# Reading a nanobody interface on the lipoprotein LolB

The target is the outer-membrane lipoprotein LolB from Hydrogenothermaceae.

Target sequence, numbered sequentially as shown: MVRILLTLIICFSINYSCSVKKQTCETNLDKIFLNEKPKNLKIKGTAYIKSTPVLFLFKQSKLKIFTPFGKKIGEFDKNLITKELSFIKELPITLEEILTAKIYKNNISKISCENGYTVLRKNNINFYIKNSKIKYIKWKNYKIEYSYNFSKVSIIKLYNKDKVLLKIYLK

Starting nanobody, numbered sequentially rather than by an antibody scheme: EVKLVESGGGLVQPGGSLRLSCAASGSSTILLEMGWYRQTPGKQRDLVADILIDGGTDYGDSVKGRFTISRDNTKNTVYLQMNSLKPEDTAVYYCYGIGLPLNDYWGQGTQVTVSS

Predicted starting complex, target first:
């Protein structure tokens, strides 16, 4: 009885320790950092709010929105006018950071390793990093998920409690 | 498809003026944005000016107050009036456009040379 229990405790301890020691996460995060506000940043794509497509152009820290037929319908600098997306106003990160999937190197409070992801905490937001890329972001009940084409962000999905609020297809 | 055709480049003395034109030929696609970039050998293309379909404009810092961009949406044509030209304005000037559904278009470029 006692020998069997001690053997099981030792095996579980050894297995747990070995599993934790084998799990490695990236420590060099240079590729995910955004320099000072870039002067010539231009980002464009199609966004689906629910099922409604809009075209967007982001430059000079402003987002310009058009119908699919080219009529301009909005311009803002993170102050969204739509009710469903009003939480973006409260996010303590910029549209540059969201759209580039790179972050400014300030207000980082913690870096840890979870299930093969390097997890960076900045402004109460968790950034999940793998292969020198931000794979997704978690804040409260919201998640931003990134898909890449080679090294470039191609798709951005925004969720609230697993419901897709916004899909962005970058050009 | 859409092709962008530049005209109006050439040689001019410092302090002089040039007017560049760029017409979109072929398709009748809507151009959400048209504009101009310039490039000197060994450097990246720099924004000179751009103009949205609704008339909104942006300028590079080095040309503000000297250059004026305009567009004629009925002709799908963009114009760049370049005044008070300086030797540092010497470059290849490329017409640029964004069409539907966000396709990029580039002209072949036109040389502007500012030299005494």

Every structure here, and every gain, loss or lack of change, was computed; none was measured.

## CDR3 beside Lys42 and Lys44

The first variant carried Y96H, with the starting design as its parent. Tyr96, in CDR3, made only slight contact with the target's Lys42. The edit was predicted to be neutral, so the parent was kept. His96 formed a hydrogen bond to Lys42, but one polar contact with an exposed, charged side chain may add little.

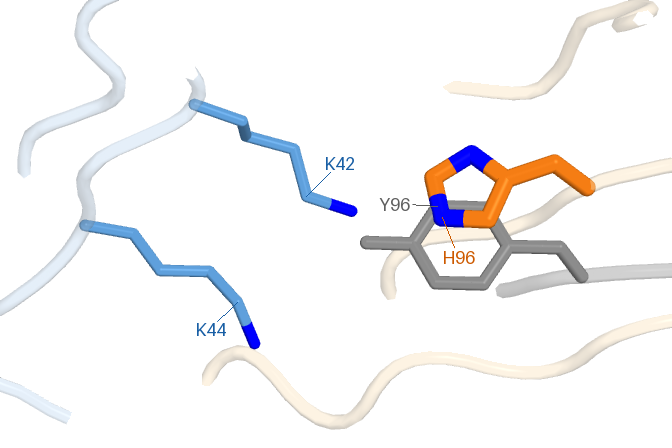
Y96H in CDR3, with the old side chain in gray, the new one in orange and the target's Lys42 and Lys44 in blue. Only one of the repeated predictions is pictured each time, with dashes for its possible hydrogen bonds; the discussion ignores those that don't recur across predictions.

The next variant combined L102I and D104Y, both in CDR3. In the parent, Leu102 hydrogen-bonded to the target's Lys44 through its backbone, while its side chain lay against Lys44, Gly45, Leu55 and Lys171. Asp104 formed a salt bridge with Lys44. Together the edits were predicted to be strongly deleterious, and the parent stayed. The model did not settle on a reliable arrangement, so there were no new contacts to read. Losing the negative charge opposite a lysine is a plausible cause, but the pair cannot be separated.

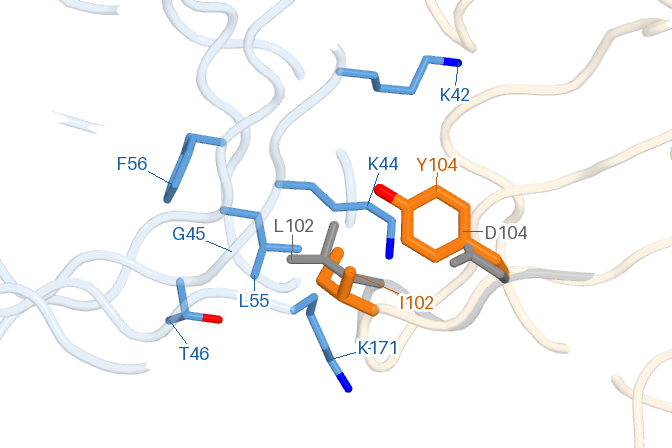
L102I and D104Y laid onto the parent's pose, near target residues Lys42, Lys44, Gly45, Thr46, Leu55, Phe56 and Lys171.

## CDR1 and the tip of CDR2

E33Y changed a CDR1 residue. Glu33 formed salt bridges with the target's Lys42 and Lys59. The swap was predicted to be neutral and was not carried forward. Tyr33 lay against Lys42, Leu57 and Lys59, while the binder's Tyr96 settled on Lys42 and its Leu100 on Gly70. Contact through the aromatic ring probably made up for the lost charge pairing.

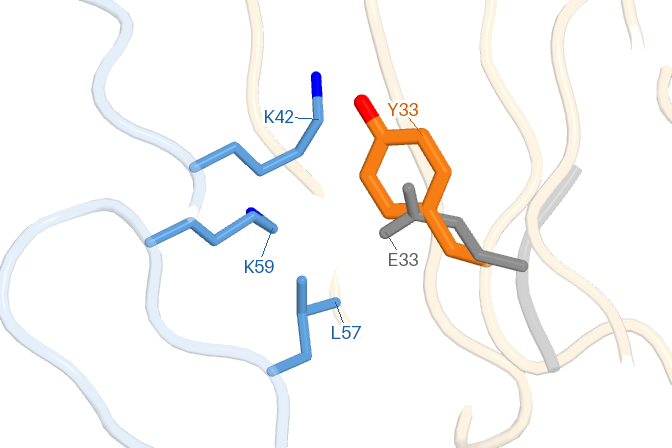
E33Y in CDR1, shown with the target's Lys42, Leu57 and Lys59.

L32Y altered the neighboring CDR1 position, where Leu32 rested against the target's Phe66 and Gly70. This edit was predicted to be strongly deleterious, leaving the parent unchanged. No dependable placement emerged for Tyr32. Its greater bulk and added hydroxyl may suit this largely nonpolar spot poorly.

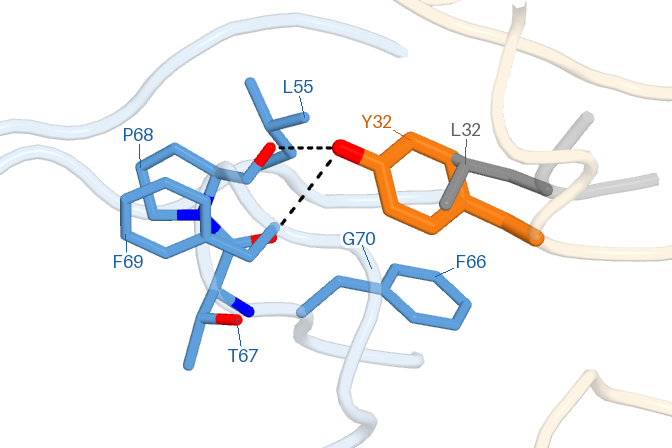
L32Y in CDR1, shown with the target's Leu55, Phe66, Thr67, Pro68, Phe69 and Gly70.

I53Q replaced a CDR2 residue that lightly brushed the target's Phe66 and Gly70. The prediction was again neutral, and the parent remained. Gln53 kept only a light touch on Gly70. Elsewhere, the binder's Asp104 added a salt bridge with Lys42, while Ile98 lost its contact with Lys44. Since Ile53 had made little contact, there was probably little to lose.

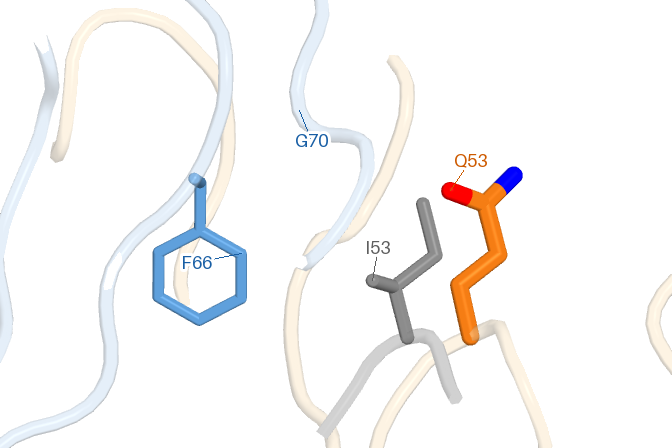
I53Q in CDR2, shown with the target's Phe66 and Gly70.

The following variant paired I53L in CDR2 with I98A in CDR3. Ile53 had the same light contacts as before, and Ile98 lay against the target's Lys44. The pair was predicted to be strongly deleterious and was dropped. With no trustworthy pose, its contacts are unknown. Alanine's loss of nonpolar surface at position 98 may have contributed, but I53L was never tested alone.

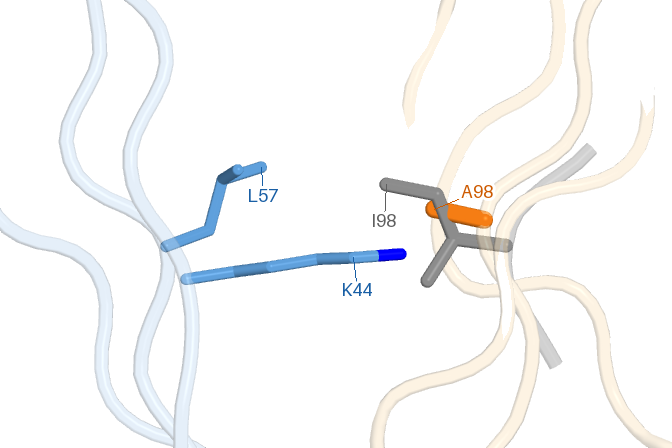
I98A in CDR3, from the variant that also carried I53L, shown with the target's Lys44 and Leu57.

## CDR2 among the lysines

I30L in CDR1 was combined with L52D in CDR2. Ile30 just reached the target's Phe69, and Leu52 lay against Lys64. This combination was predicted to be beneficial, and it became the new parent. Asp52 formed salt bridges with Lys64 and Lys72, despite sitting near the target's negatively charged Glu75; Leu30 held no lasting contact.

Other binder residues shifted too. Glu33 paired with Lys64, Asp58 with Lys62, and Leu47 met Gln60, whereas Asp54 lost its salt bridge with Lys72 and Ile98 its contact with Lys44. An acid between two lysines is a likely reason for the gain, though I30L came with it.

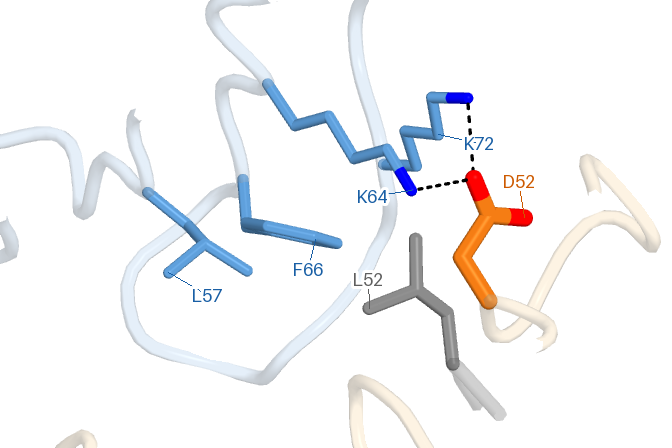
L52D in CDR2, from the variant that also carried I30L, shown with the target's Leu57, Lys64, Phe66 and Lys72.

I98F and D104W then changed two CDR3 positions at once. In this parent, Ile98 lay against the target's Leu57, and Asp104 formed salt bridges with Lys42 and Lys44. The double edit was predicted to be strongly deleterious, so the parent held. It yielded no reliable pose. Trp104 cannot replace the acid's charge, and Phe98 is larger than isoleucine; either could have mattered.

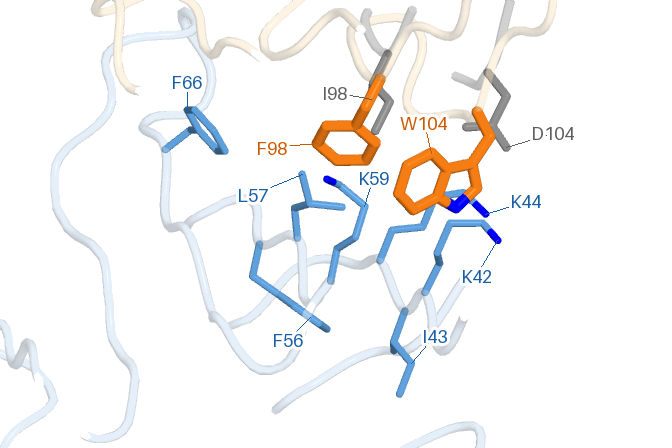
I98F and D104W in CDR3, shown with the target's Lys42, Ile43, Lys44, Phe56, Leu57, Lys59 and Phe66.

D54A shortened a CDR2 side chain. Asp54 touched the target's Lys72 but no longer formed a salt bridge with it. The edit was predicted to be beneficial, and the variant became the parent. Ala54 still contacted Lys72, and the binder's Ile53 gained contact with Phe66. With Asp52 already pairing with Lys72, a second acid may have been surplus.

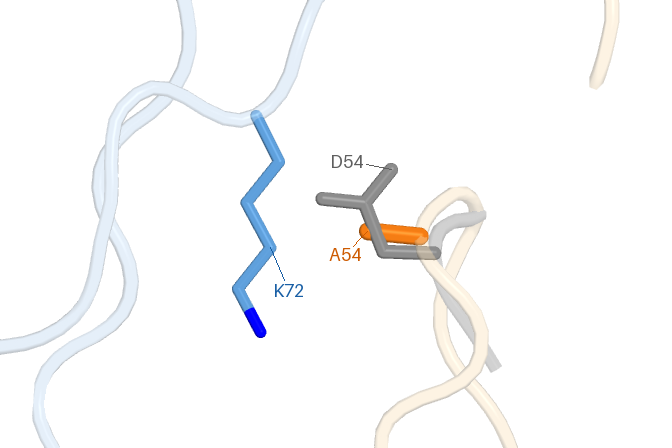
D54A in CDR2, shown with the target's Lys72.

## CDR3 across the nonpolar surface

L100F and L102P were introduced together in CDR3. Leu100 lay against the target's Phe69 and Gly70; Leu102 kept its backbone hydrogen bond to Lys44 and its contacts with Lys44, Gly45, Leu55 and Lys171. The pair was predicted to be strongly deleterious, and the parent was retained.

Phe100 moved onto Leu55 and Pro68. Pro102 kept the backbone hydrogen bond but lost Leu55. The binder's Leu32 gained Leu55 and Ile98 gained Lys44, while Leu47 lost Gln60 and Asp58 lost its salt bridge with Lys62. Proline's smaller side chain and restricted backbone may have hurt, but the edits cannot be told apart.

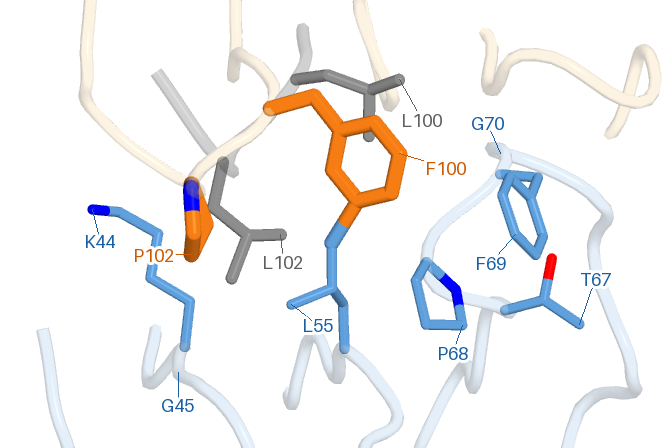
L100F and L102P in CDR3, shown with the target's Lys44, Gly45, Leu55, Thr67, Pro68, Phe69 and Gly70.

Next, G56F in CDR2 was joined to D104P in CDR3. Gly56 grazed the target's Lys64, and Asp104 formed salt bridges with Lys42 and Lys44. The outcome was predicted to be strongly deleterious, with the parent unchanged. The modelled pose was too uncertain to interpret. Proline removed the charge facing two lysines, though the bulky Phe56 may also share the blame.

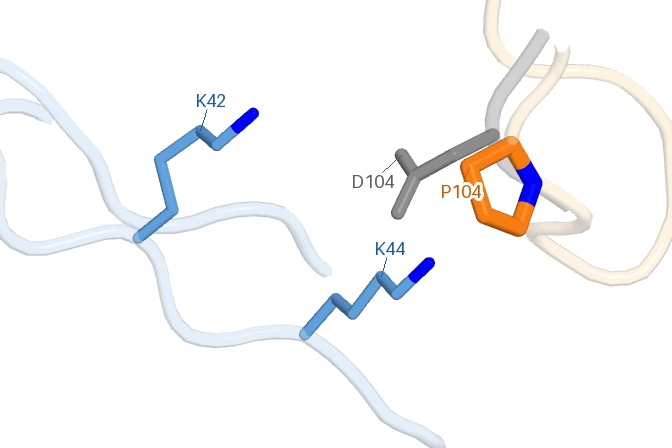
D104P in CDR3, from the variant that also carried G56F, shown with the target's Lys42 and Lys44.

I98V trimmed a CDR3 side chain that lay against the target's Leu57. It was predicted to be neutral, and the parent stayed in place. Val98 touched Leu57 only lightly, but the binder's Glu33 now contacted that residue, and Pro101 made a backbone hydrogen bond to Lys171. Asp104 lost its salt bridge with Lys42. Valine is only slightly smaller and equally nonpolar, which fits the small effect.

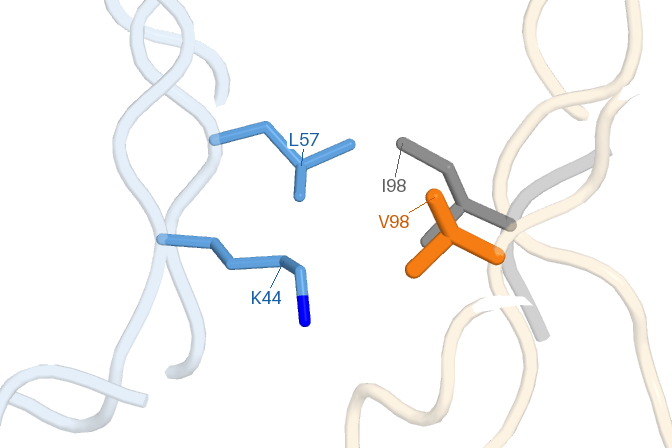
I98V in CDR3, shown with the target's Lys44 and Leu57.

E33D in CDR1 came with L102Y in CDR3. Glu33 formed salt bridges with the target's Lys59 and Lys64, and Leu102 had its usual backbone hydrogen bond and nonpolar contacts. Together they were predicted to be strongly deleterious and were not adopted.

Asp33 kept both salt bridges and added contact with Leu57. Tyr102 kept the side-chain contacts, and its side chain hydrogen-bonded to the backbones of Gly45 and Phe56, but the backbone bond to Lys44 was gone. The binder's Leu100 also lost Gly70, and Asn103 its hydrogen bond to Lys171. These contacts do not clearly explain so large a loss.

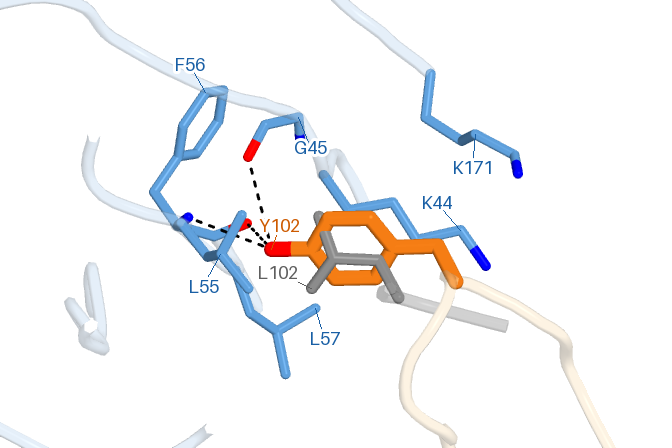
L102Y in CDR3, from the variant that also carried E33D, shown with the target's Lys44, Gly45, Leu55, Phe56, Leu57 and Lys171.

## CDR1 and CDR2 around Leu57 and Lys64

L31F and E33L changed two CDR1 positions. Leu31 had no lasting target contact, while Glu33 paired with the target's Lys59 and Lys64. The combination was predicted to be beneficial and replaced the parent. Phe31 still made no stable contact; Leu33 lay against Leu57.

Around them, the binder's Leu30 reached Gly70 and Asp58 paired with Lys59, whereas Leu47 lost Gln60, Asp58 lost Lys62 and Asp104 lost Lys42. Matching a nonpolar side chain to Leu57 may have helped, but the share due to L31F is unknown.

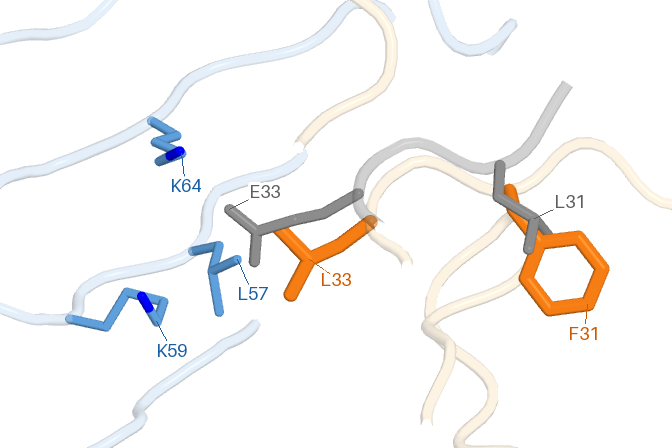
L31F and E33L in CDR1, shown with the target's Leu57, Lys59 and Lys64.

D58N neutralized a CDR2 acid. Asp58 formed salt bridges with the target's Lys59 and Lys64 and lay against Gln60, but it also sat near Glu75. The edit was predicted to be neutral; the parent was kept. Asn58 contacted Gln60 and Lys62, with a hydrogen bond to the latter.

Elsewhere in the binder, Leu33 met Lys59, Tyr37 hydrogen-bonded to Lys59 and Leu47 regained Gln60, while Asp46 lost its hydrogen bond to Asn40. Relief from Glu75's like charge may have offset the lost salt bridges.

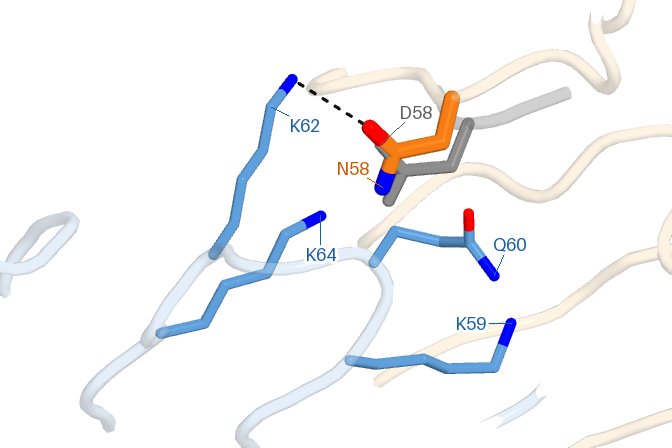
D58N in CDR2, shown with the target's Lys59, Gln60, Lys62 and Lys64.

D52L restored leucine in CDR2, where Asp52 bridged the target's Lys64 and Lys72. As a single edit, it was predicted to be strongly deleterious, and Asp52 stayed in the parent. Leu52 lay against Lys64 and Phe66, but the binder's Leu30 lost Gly70 and Asp46 lost Asn40. Nonpolar contact probably could not replace the charge pairing.

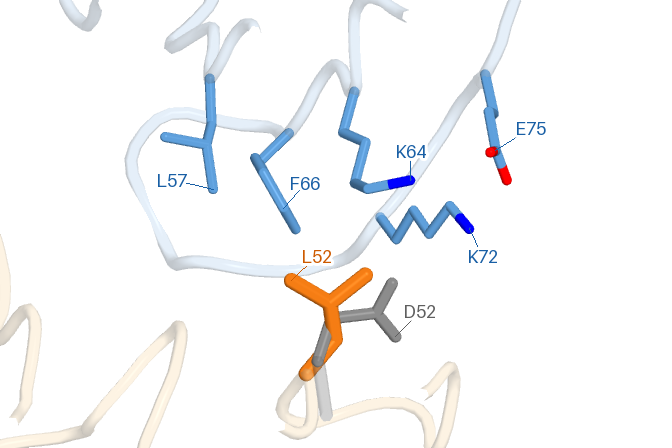
D52L in CDR2, shown with the target's Leu57, Lys64, Phe66, Lys72 and Glu75.

N103S changed a CDR3 residue that hydrogen-bonded to the target's Lys171. It was predicted to be neutral and left the parent as it was. Ser103 made no lasting contact, suggesting that this single polar interaction contributed little.

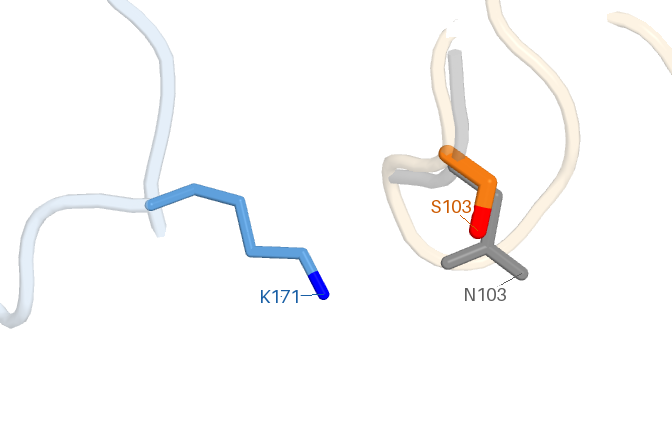
N103S in CDR3, shown with the target's Lys171.

L32Y returned in CDR1, now alongside D58G in CDR2. Leu32 lay against the target's Phe66 and Gly70, and Asp58 paired with Lys59 and Lys64. The double edit was predicted to be strongly deleterious, and the parent stood.

Tyr32 reached Leu55, Phe66 and Gly70, and its side chain hydrogen-bonded to the backbone of Pro68. Gly58 only skimmed Gln60. The binder's Asp52 lay against Lys64, Tyr59 made a backbone hydrogen bond to Gln60 and Asp104 paired with Lys42, but Leu100 lost Phe69. L32Y had been similarly unfavorable alone in the starting design, so it may account for much of this loss, despite its new contacts.

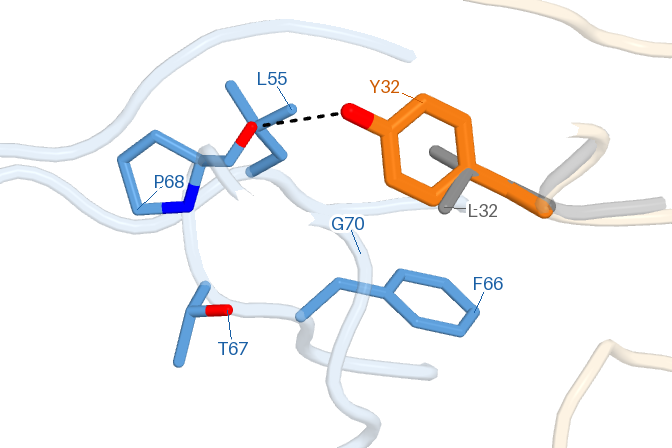
L32Y in CDR1, from the variant that also carried D58G, shown with the target's Leu55, Phe66, Thr67, Pro68 and Gly70.

## The final interface

The best design was the parent created by L31F and E33L, which also carried I30L, L52D and D54A. It was predicted to be far better than the starting nanobody.

Final nanobody sequence: EVKLVESGGGLVQPGGSLRLSCAASGSSTLFLLMGWYRQTPGKQRDLVADIDIAGGTDYGDSVKGRFTISRDNTKNTVYLQMNSLKPEDTAVYYCYGIGLPLNDYWGQGTQVTVSS

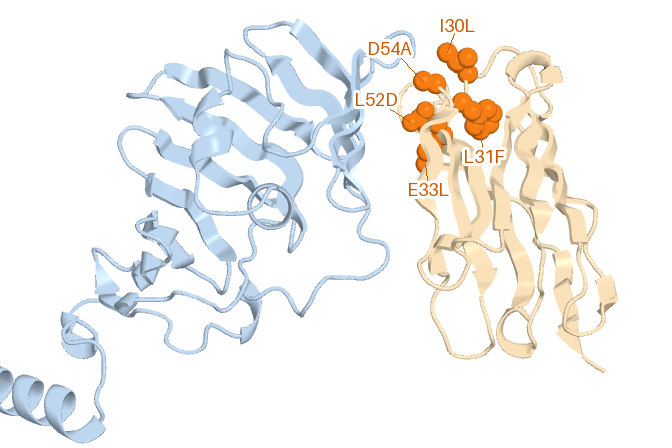
The whole final complex, with the target in pale blue, the binder in pale orange and the side chains that differ from the start as orange spheres.

## What this target wants from a binder

The predictions favor acids placed among the target's lysines. Position 52 gives the clearest case: aspartate pairs with Lys64 and Lys72, and reverting it alone was strongly unfavorable. Asp50, which pairs with Lys59, was never varied. Asp104 also faces lysine, and all three variants lacking it fared badly, though each carried a second edit. More acid is not always better: alanine was favored at 54, and asparagine was tolerated at 58.

Between the charges, the predictions favor compact nonpolar side chains. Leucine suits position 32, near Phe66 and Gly70, where tyrosine should be avoided. Leucine at 33 fits Leu57, although its benefit came together with L31F. At 98, isoleucine and valine performed alike; alanine and phenylalanine appeared only in unfavorable pairs. Leu102 is best kept, since isoleucine, proline and tyrosine all coincided with large losses, but none was tested alone.

Positions 53, 96 and 103 appear more forgiving, each having accepted a single polar substitution with little predicted effect. The broad lesson is to match charge to the lysines and modest nonpolar groups to the surface between them, and not to count contacts alone: Tyr32 gained several in its second trial, yet the prediction remained poor.